The target is a DUF7668 domain-containing protein from Gammaproteobacteria.

Target sequence: MDDKIKGLLESLVMLLVNSKFSEIVARNENGRLSQSEIEAALSDYPGVISLPPESTYSSAYIYDIYDDVTEARRIEFDLWYDGEVSDLTLSAEIKKNSSGKLVITIDDIHIL

Starting minibinder sequence: DILPRLLRLADGSQIVVFMRRSKTGESALIRLYRPDGSKVDYDMLPKPPKYRGLSFDEFMERVRNMSDEELVELAREVAASR

The two are predicted to dock like this:
């Protein structure tokens, strides 16, 4: 996994785990989900969201939607609850913004 | 667990398959990305009739080993049943 992509994923997951939902929106990382949709997705899943071990980020599933690697990539990352990996999956997109900087946005948070 | 199985179609759409057994149960879906970037998810459970006699693990292994052509046919069958 590219170190920049890993950093973006780690930062987003940290915000989710720490209930910093308004910050996710302020960073334009919420994508197509509203703040309340993100909150509901996490609270509807049984247990307490917990911080994943650092080693889990290199295990995220990453794939390209288009042949051009600079266009878009998708990430599927399993969130952790009660200190254990869950089947509640963060689906996110990595794209370059108009300034050429990589940004992450949420596509869905769902059981996968 | 199956890693995302990705197949790009001639029309620019893409098929991605996700299958696994987890604490909460079995999940199996086909995600179709259209050329415009939109997506549709199709649930593969209950299994299509051709695979009804297989266990989930047998079905997952079959999907893991499918040719590109077989995967397209599976996607068509699943989508048509919805």
């Amino acid at each position: 996994m590219d170190d920049k992509i890993k950093g973006l994923l780690e930062s987003l997951v940290m915000l989710l785990v720490n209930s910093k939902f308004s910050e996710i929106v302020a960073r334009n990382e919420n994508g197509r989900l509203s703040q309340s949709e993100i909150e509901a997705a996490l609270s509807d899943y049984p247990g307490v969201i917990s911080l994943p071990p650092e080693s889990t980020y290199s295990s995220a599933y990453i794939y390209d939607i288009y042949d051009d690697v600079t266009e878009a990539r998708r990430i599927e990352f399993d969130l952790w609850y009660d200190g254990e990996v869950s089947d509640l999956t963060l689906s996110a997109e990595i794209k370059k913004n108009s300034s050429g900087k990589l940004v992450i946005t949420i596509d869905d948070i769902h059981i996968l | 667990d199956i890693l995302p199985r990705l197949l790009r179609l001639a029309d620019g759409s893409q098929i991605v398959v996700f299958m696994r057994r987890s604490k909460t149960g079995e999940s199996a879906l086909i995600r179709l990305y259209r050329p415009d970037g939109s997506k549709v998810d199709y649930d593969m459970l209950p299994k299509p009739p051709k695979y009804r006699g297989l266990s989930f693990d047998e079905f997952m292994e079959r999907v893991r080993n499918m040719s590109d052509e077989e995967l397209v046919e599976l996607a068509r069958e699943v989508a048509a049943s919805r």

Every structure described here, and every gain, loss or lack of change in binding, is a computational estimate rather than a measurement.

The first mutant, P4R/K39H, improves predicted binding over the starting design and becomes the baseline. On the binder's first strand, Arg4 lies against target Tyr61, as the proline did. On the fourth strand, Lys39 forms a salt bridge with target Asp107 but sits near the like charge of target Arg32, whereas His39 only grazes target Arg74 and Asp107. The bridge therefore appears dispensable, although the gain cannot be assigned to either substitution alone.

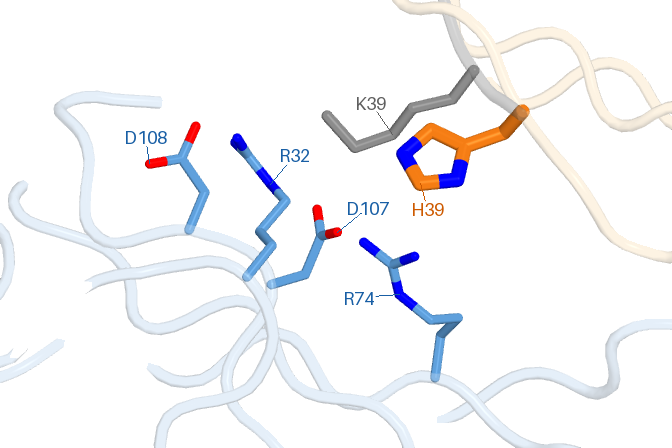
K39H is shown with target Arg32, Arg74, Asp107 and Asp108, with the old side chain in gray, the new one in orange and target residues in blue. The close-ups each come from a single predicted structure, whose polar contacts are dashed; the text follows the consensus of the predictions, so the two can differ.

With F18N/S27K, computed binding goes down. Phe18, on the second strand, contacts target Tyr61, Tyr63, Glu76 and Leu112, but the smaller, polar asparagine reaches only Leu112. Lys27, on the third strand, meets that same leucine, as the serine did. Binder Arg31 also switches its salt bridge from target Glu76 to Asp107. Lost aromatic packing is a plausible cause of the decline.

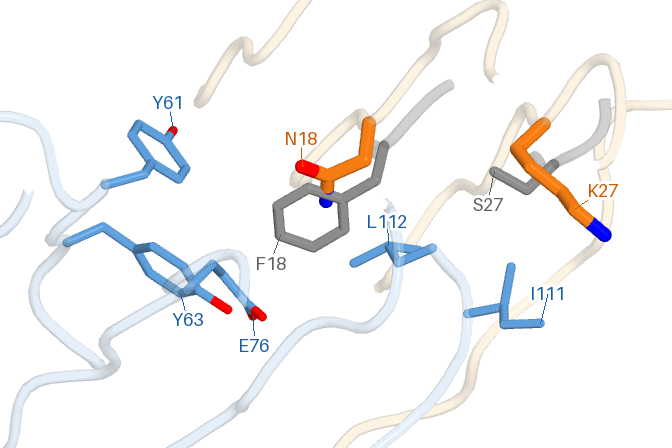
F18N and S27K are shown with target Tyr61, Tyr63, Glu76 and Leu112.

The loop mutant I2S/S22G is favored by the calculation, and both substitutions are carried forward. Position 2 has no stable contact with the target in either form. Gly22 gives up the serine's hydrogen bond to target Asp87, but the backbone of binder Lys23 now bonds to that aspartate, and binder Thr24 settles against target Tyr45. Glycine may let the loop adopt a better-fitting conformation, though its effect is not isolated.

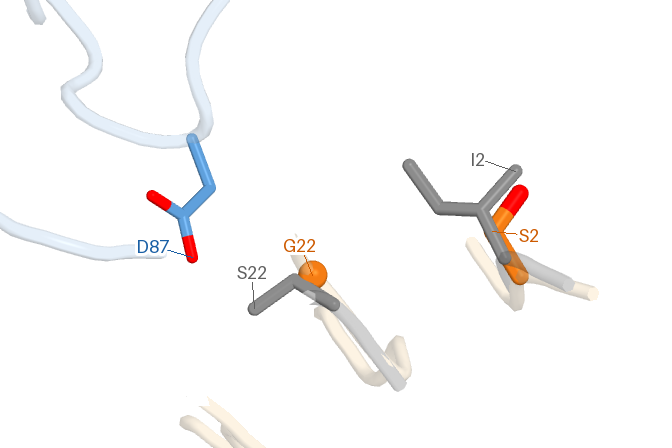
S22G and I2S are shown with target Asp87.

L6V/L29F greatly reduces predicted binding. Both positions keep their partners, with Val6 on the first strand against target Tyr63 and Phe29 on the third against target Leu112. The losses lie elsewhere: binder Phe18 leaves target Tyr63, and binder Arg31 again exchanges target Glu76 for Asp107. Changing the size of these hydrophobic side chains may disturb the fit of their neighbors.

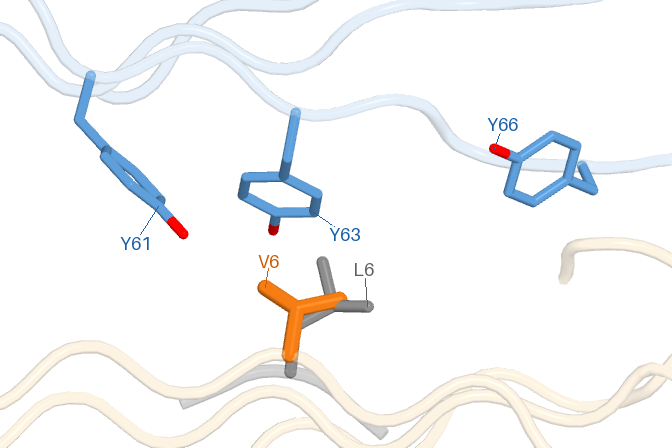
L6V is shown with target Tyr61, Tyr63 and Tyr66.

The L6P/H39K mutant is less likely to bind, by the model. Pro6 loses the leucine's contact with target Tyr63 and only brushes Tyr61. Proline also lacks the backbone amide hydrogen used in strand pairing, which may add to the cost. Lys39 restores both the salt bridge to target Asp107 and the proximity to target Arg32, so regaining that bridge is not enough to sustain this pair.

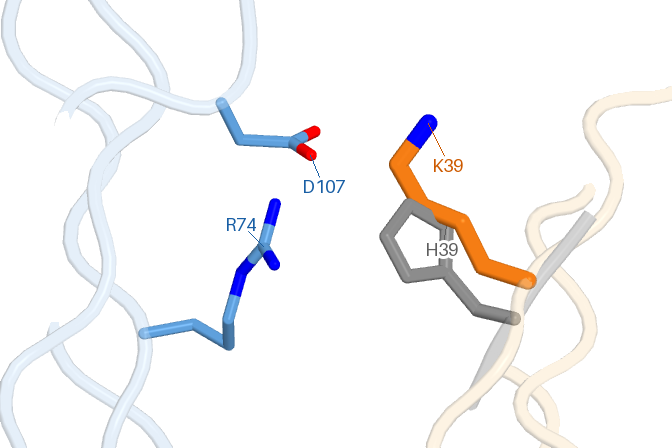
H39K is shown with target Arg74 and Asp107.

V16M/Y33L is disfavored by the calculation. Met16, on the second strand, preserves the valine's contact with target Tyr63. On the third strand, Leu33 still rests on target Tyr63 and Ile65 but cannot make the tyrosine's hydrogen bonds to target Tyr63 and Arg74. Binder Phe18 also loses much of its packing, so the missing hydroxyl and a disturbed aromatic patch are both possible explanations.

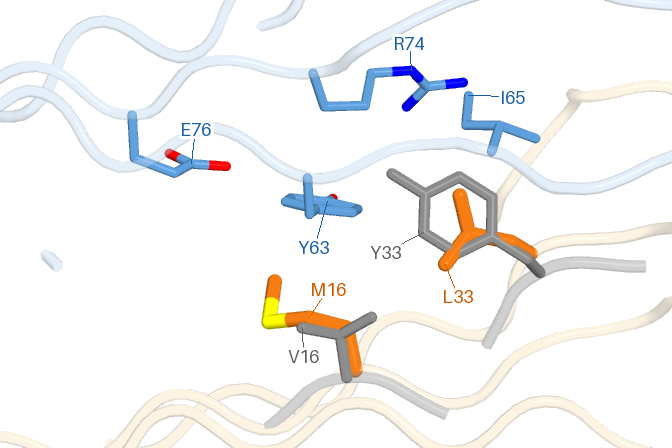
Y33L and V16M are shown with target Tyr63, Ile65, Arg74 and Glu76.

Computed binding goes up with E26P/L29I, which becomes the new baseline. Both positions belong to the third strand. Neither Glu26 nor Pro26 engages the target consistently, and Ile29 contacts target Leu112 as Leu29 did. The contacts do not explain the gain, though proline might stiffen the exit from the preceding loop, and β-branched isoleucine generally suits a strand.

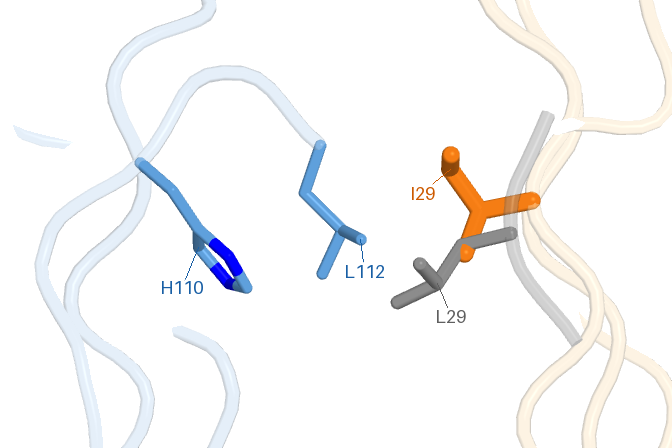
L29I is shown with target His110 and Leu112.

For R8M/R20P, computed binding falls sharply, and the model cannot place the binder reliably. In the baseline, Arg8 on the first strand lies against target Tyr66. Arg20, on the second, forms a salt bridge with target Asp78, rests on Asp87, and donates hydrogen bonds to Thr89 and the Leu112 backbone. Proline can supply none of these polar interactions and may also distort the strand.

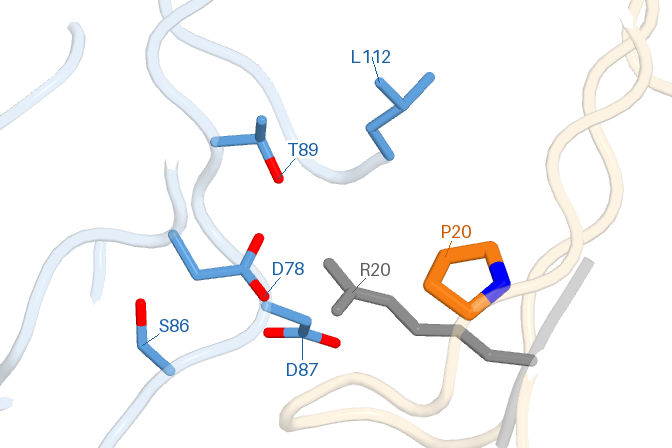
R20P, superimposed on the baseline pose, is shown with target Asp78, Asp87, Thr89 and Leu112.

R20Y/Y33V is strongly disfavored by the calculation and yields no dependable binding geometry. Tyrosine at position 20 removes the positive charge facing target Asp78, while valine at position 33 removes the ring and hydroxyl that engage target Tyr63, Ile65 and Arg74. Either loss could contribute.

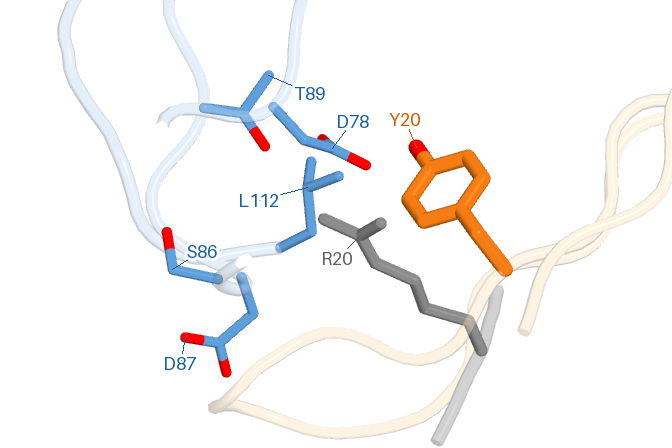
R20Y is shown with target Asp78, Ser86, Asp87, Thr89 and Leu112.

Predicted binding is much reduced in the loop mutant G22K/T24W. Lys22 gains a salt bridge with target Asp87, which the glycine hardly reaches. However, Thr24 hydrogen-bonds to that aspartate through both side chain and backbone and fits against target Tyr45 and Ile111, whereas Trp24 finds no lasting contact. The backbone bond from binder Lys23 is lost too, suggesting that one added charge pair cannot replace a closely fitted loop.

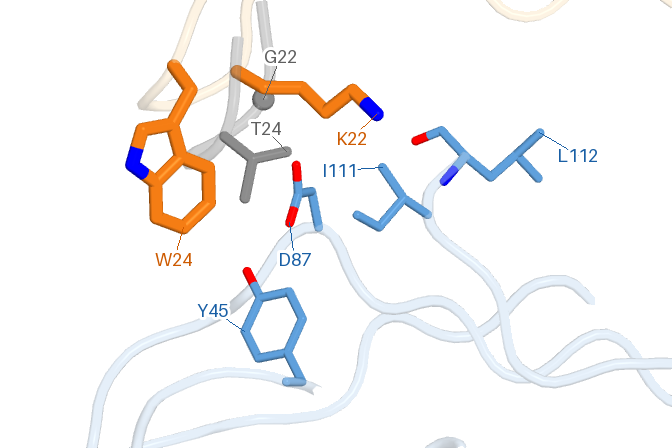
T24W and G22K are shown with target Tyr45, Asp87 and Ile111.

By the model, R8V/R20Y is far less likely to bind, and its position on the target is uncertain. The substitutions remove the arginines that meet target Tyr66 and the pocket around target Asp78. Because R20Y gives the same result alongside two different substitutions, the loss of Arg20 is the likelier cause.

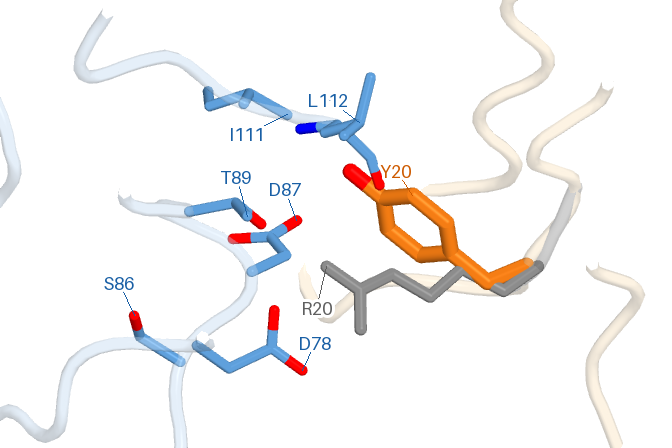
R20Y, superimposed on the baseline pose, is shown with target Asp78, Asp87, Thr89 and Ile111.

Q14F/H39R leaves predicted binding essentially unchanged, and the baseline is retained. On the second strand, Phe14 trades the glutamine's hydrogen bond to the backbone of target Asp64 for packing against Ile65. Arg39 reaches further than the histidine and bridges to target Asp107 and Asp108, but it also approaches the positive charge of target Arg32. With some packing lost elsewhere, gains and losses may cancel.

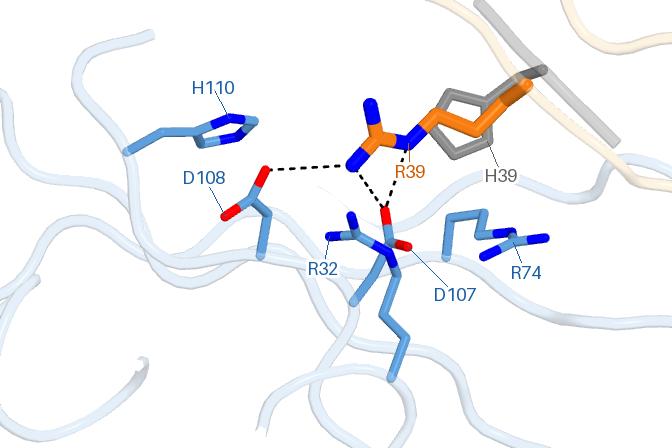
H39R is shown with target Arg32, Arg74, Asp107 and Asp108.

The calculation disfavors K23R/I29L. In the loop, Arg23 keeps the lysine's salt bridge to target Glu84 and its backbone bond to Asp87, adding hydrogen bonds to the target backbone at Glu84 and Val85 and contact with Ser86. Leu29 still touches target Leu112. These contacts do not account for the decline, which is consistent with a preference for isoleucine at position 29 but does not establish one.

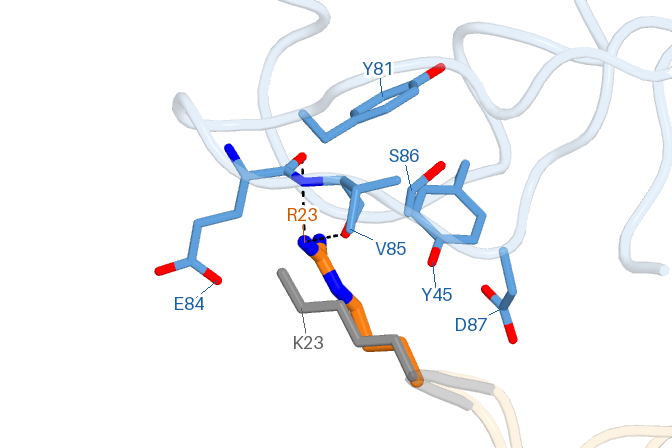
K23R is shown with target Glu84, Val85, Ser86 and Asp87.

T24R/S27T lowers computed binding. Arg24 lies along target Tyr45, Pro46 and Ile111 but loses the threonine's hydrogen bonds to Asp87, while Thr27 makes fuller contact with target Leu112 than the serine does. Together with the tryptophan mutant, this suggests that position 24 needs a small side chain able to bond to the aspartate.

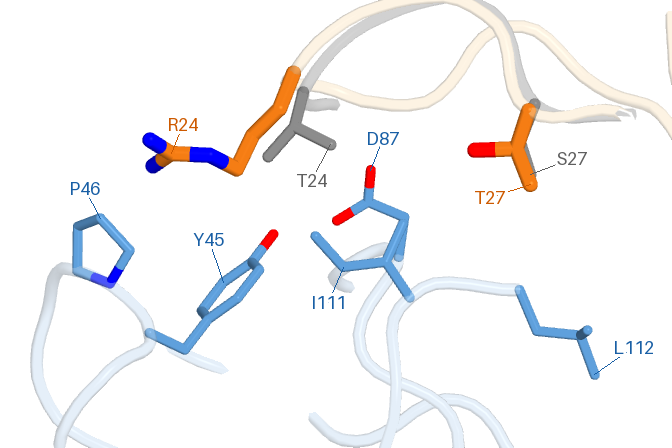
T24R and S27T are shown with target Tyr45, Pro46, Asp87, Ile111 and Leu112.

With R20W/G22Q, predicted binding drops steeply and no reliable complex emerges. Tryptophan is bulky and neutral, and so presumably a poor replacement for arginine beside target Asp78. Glutamine also adds a side chain to the loop next to target Asp87, but its effect cannot be separated.

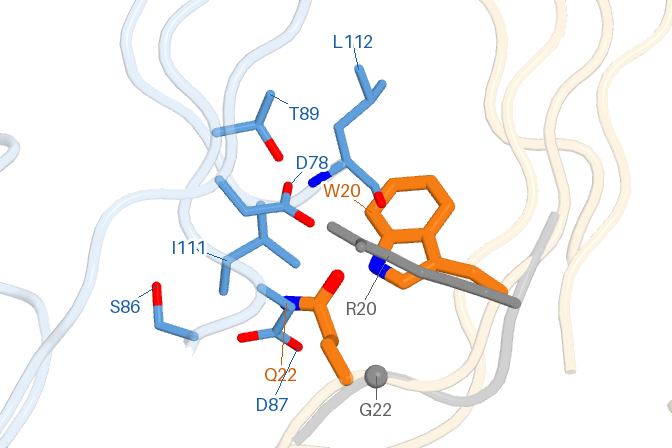
R20W and G22Q, superimposed on the baseline pose, are shown with target Asp78, Asp87, Thr89 and Leu112.

R8I/S27R is about neutral in the calculation and is not adopted. Ile8 loses the arginine's contact with target Tyr66, while Arg27 improves on the serine's glancing contact with target Leu112 and bonds to the backbone of Ile111. The effects may offset each other. Binder Arg8 is at least replaceable here, which further implicates position 20 in the mutants that alter both arginines.

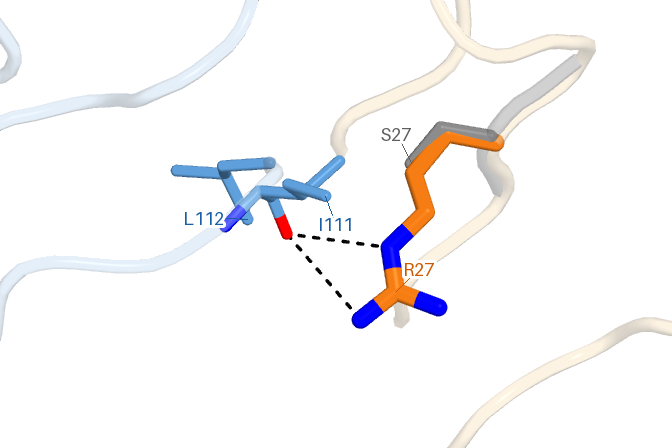
S27R is shown with target Ile111 and Leu112.

Predicted binding is reduced by F18Y/H39Y. Tyr18 keeps the phenylalanine's packing against target Tyr61, Glu76 and Leu112 and gains hydrogen bonds to Tyr63 and Glu76, but no longer packs against Tyr63. Tyr39 bonds to target Asp107, which the histidine only skirts. The new bonds may not repay the cost of stripping water from the hydroxyl groups.

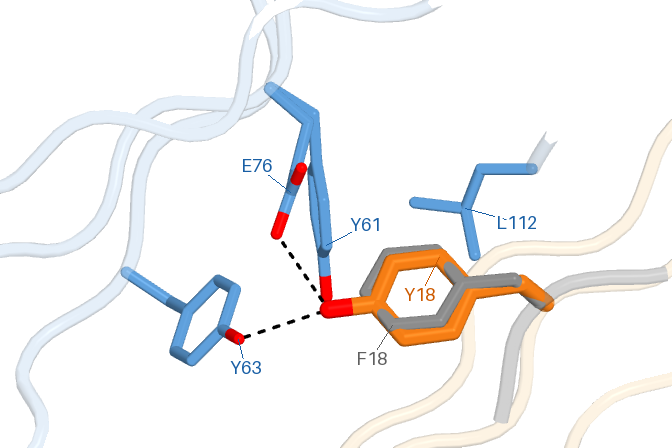
F18Y is shown with target Tyr61, Tyr63, Glu76 and Leu112.

The model rates R20K/Y33F as less likely to bind. Lys20 retains the arginine's interactions with target Asp78, Asp87 and Leu112 but loses the hydrogen bond to Thr89. Phe33 preserves aromatic packing without the hydrogen bonds to target Tyr63 and Arg74. The decline is milder than in mutants with a neutral residue at position 20, suggesting that the charge supplies part of what arginine offers.

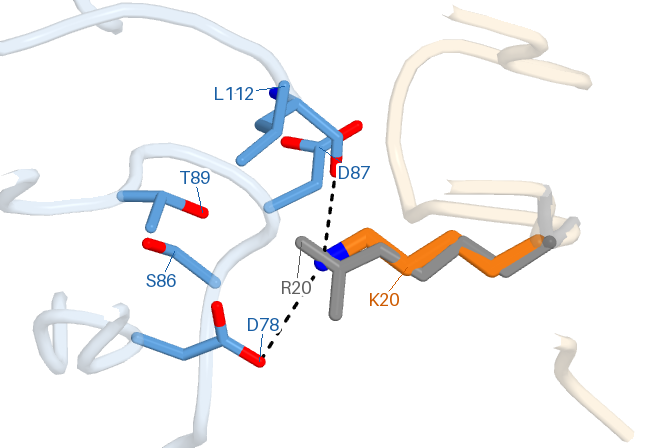
R20K is shown with target Asp78, Asp87, Thr89 and Leu112.

R4L/P35N brings a large fall in computed binding and leaves the binder without a trustworthy placement. In the baseline, Arg4 contacts target Tyr61, and Pro35, in a loop, only brushes target Tyr66, Asp67 and Asp68. These modest contacts do not explain so large an effect, though loss of loop rigidity or of positive charge near an acidic surface could contribute.

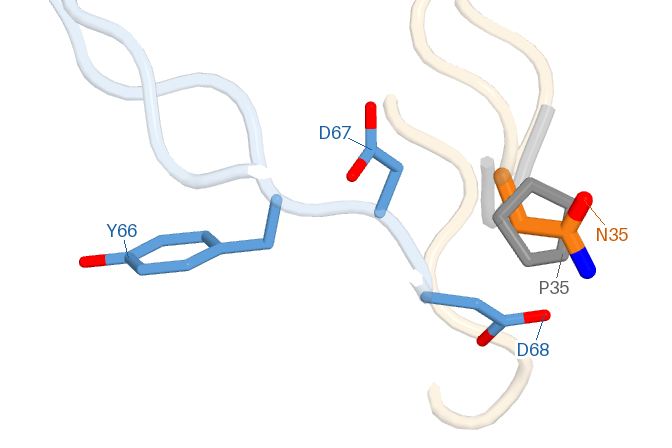
P35N is shown with target Tyr66, Asp67 and Asp68.

The best design overall is therefore I2S/P4R/S22G/E26P/L29I/K39H. Its predicted binding is greatly improved over that of the starting design, and its interface is modelled with confidence.

Final sequence: DSLRRLLRLADGSQIVVFMRRGKTGPSAIIRLYRPDGSHVDYDMLPKPPKYRGLSFDEFMERVRNMSDEELVELAREVAASR

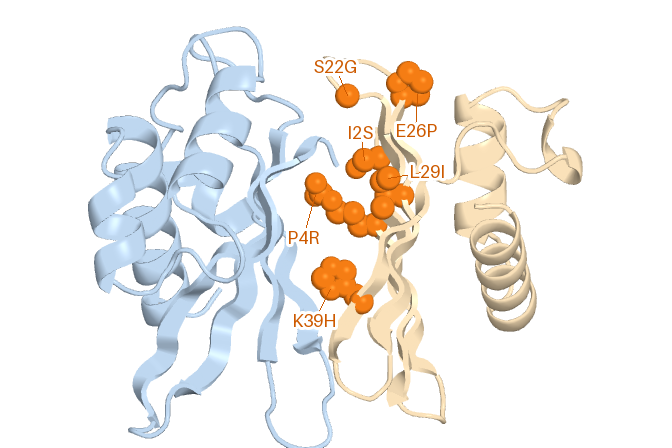
The whole final complex is shown with the target in pale blue, the binder in pale orange and the side chains that differ from the start as orange spheres.

The predictions favor, most clearly, an arginine at binder position 20 to engage target Asp78, Thr89 and the Leu112 backbone. They also favor a hydrophobic strand face over target Tyr61, Tyr63, Ile65 and Leu112, formed by binder Leu6, Val16, Phe18, Ile29 and Tyr33. Position 18 appears to suit a plain aromatic ring and position 33 a ring with a hydroxyl, while binder Arg31 pairs with target Glu76 alongside them. Around target Asp87, the preferred binder loop is Gly22, Lys23 and Thr24, followed by Pro26. Binder Arg4 and Pro35 are best retained, whereas positions 8, 14, 27 and 39 tolerate some variation.

Because the substitutions come in pairs, these individual preferences remain inferences. On that basis, the calculations argue against a neutral residue at position 20, bulky side chains at 22, 24 or 29, proline at 6, and extra salt bridges or hydrogen bonds gained at the expense of existing packing and loop fit.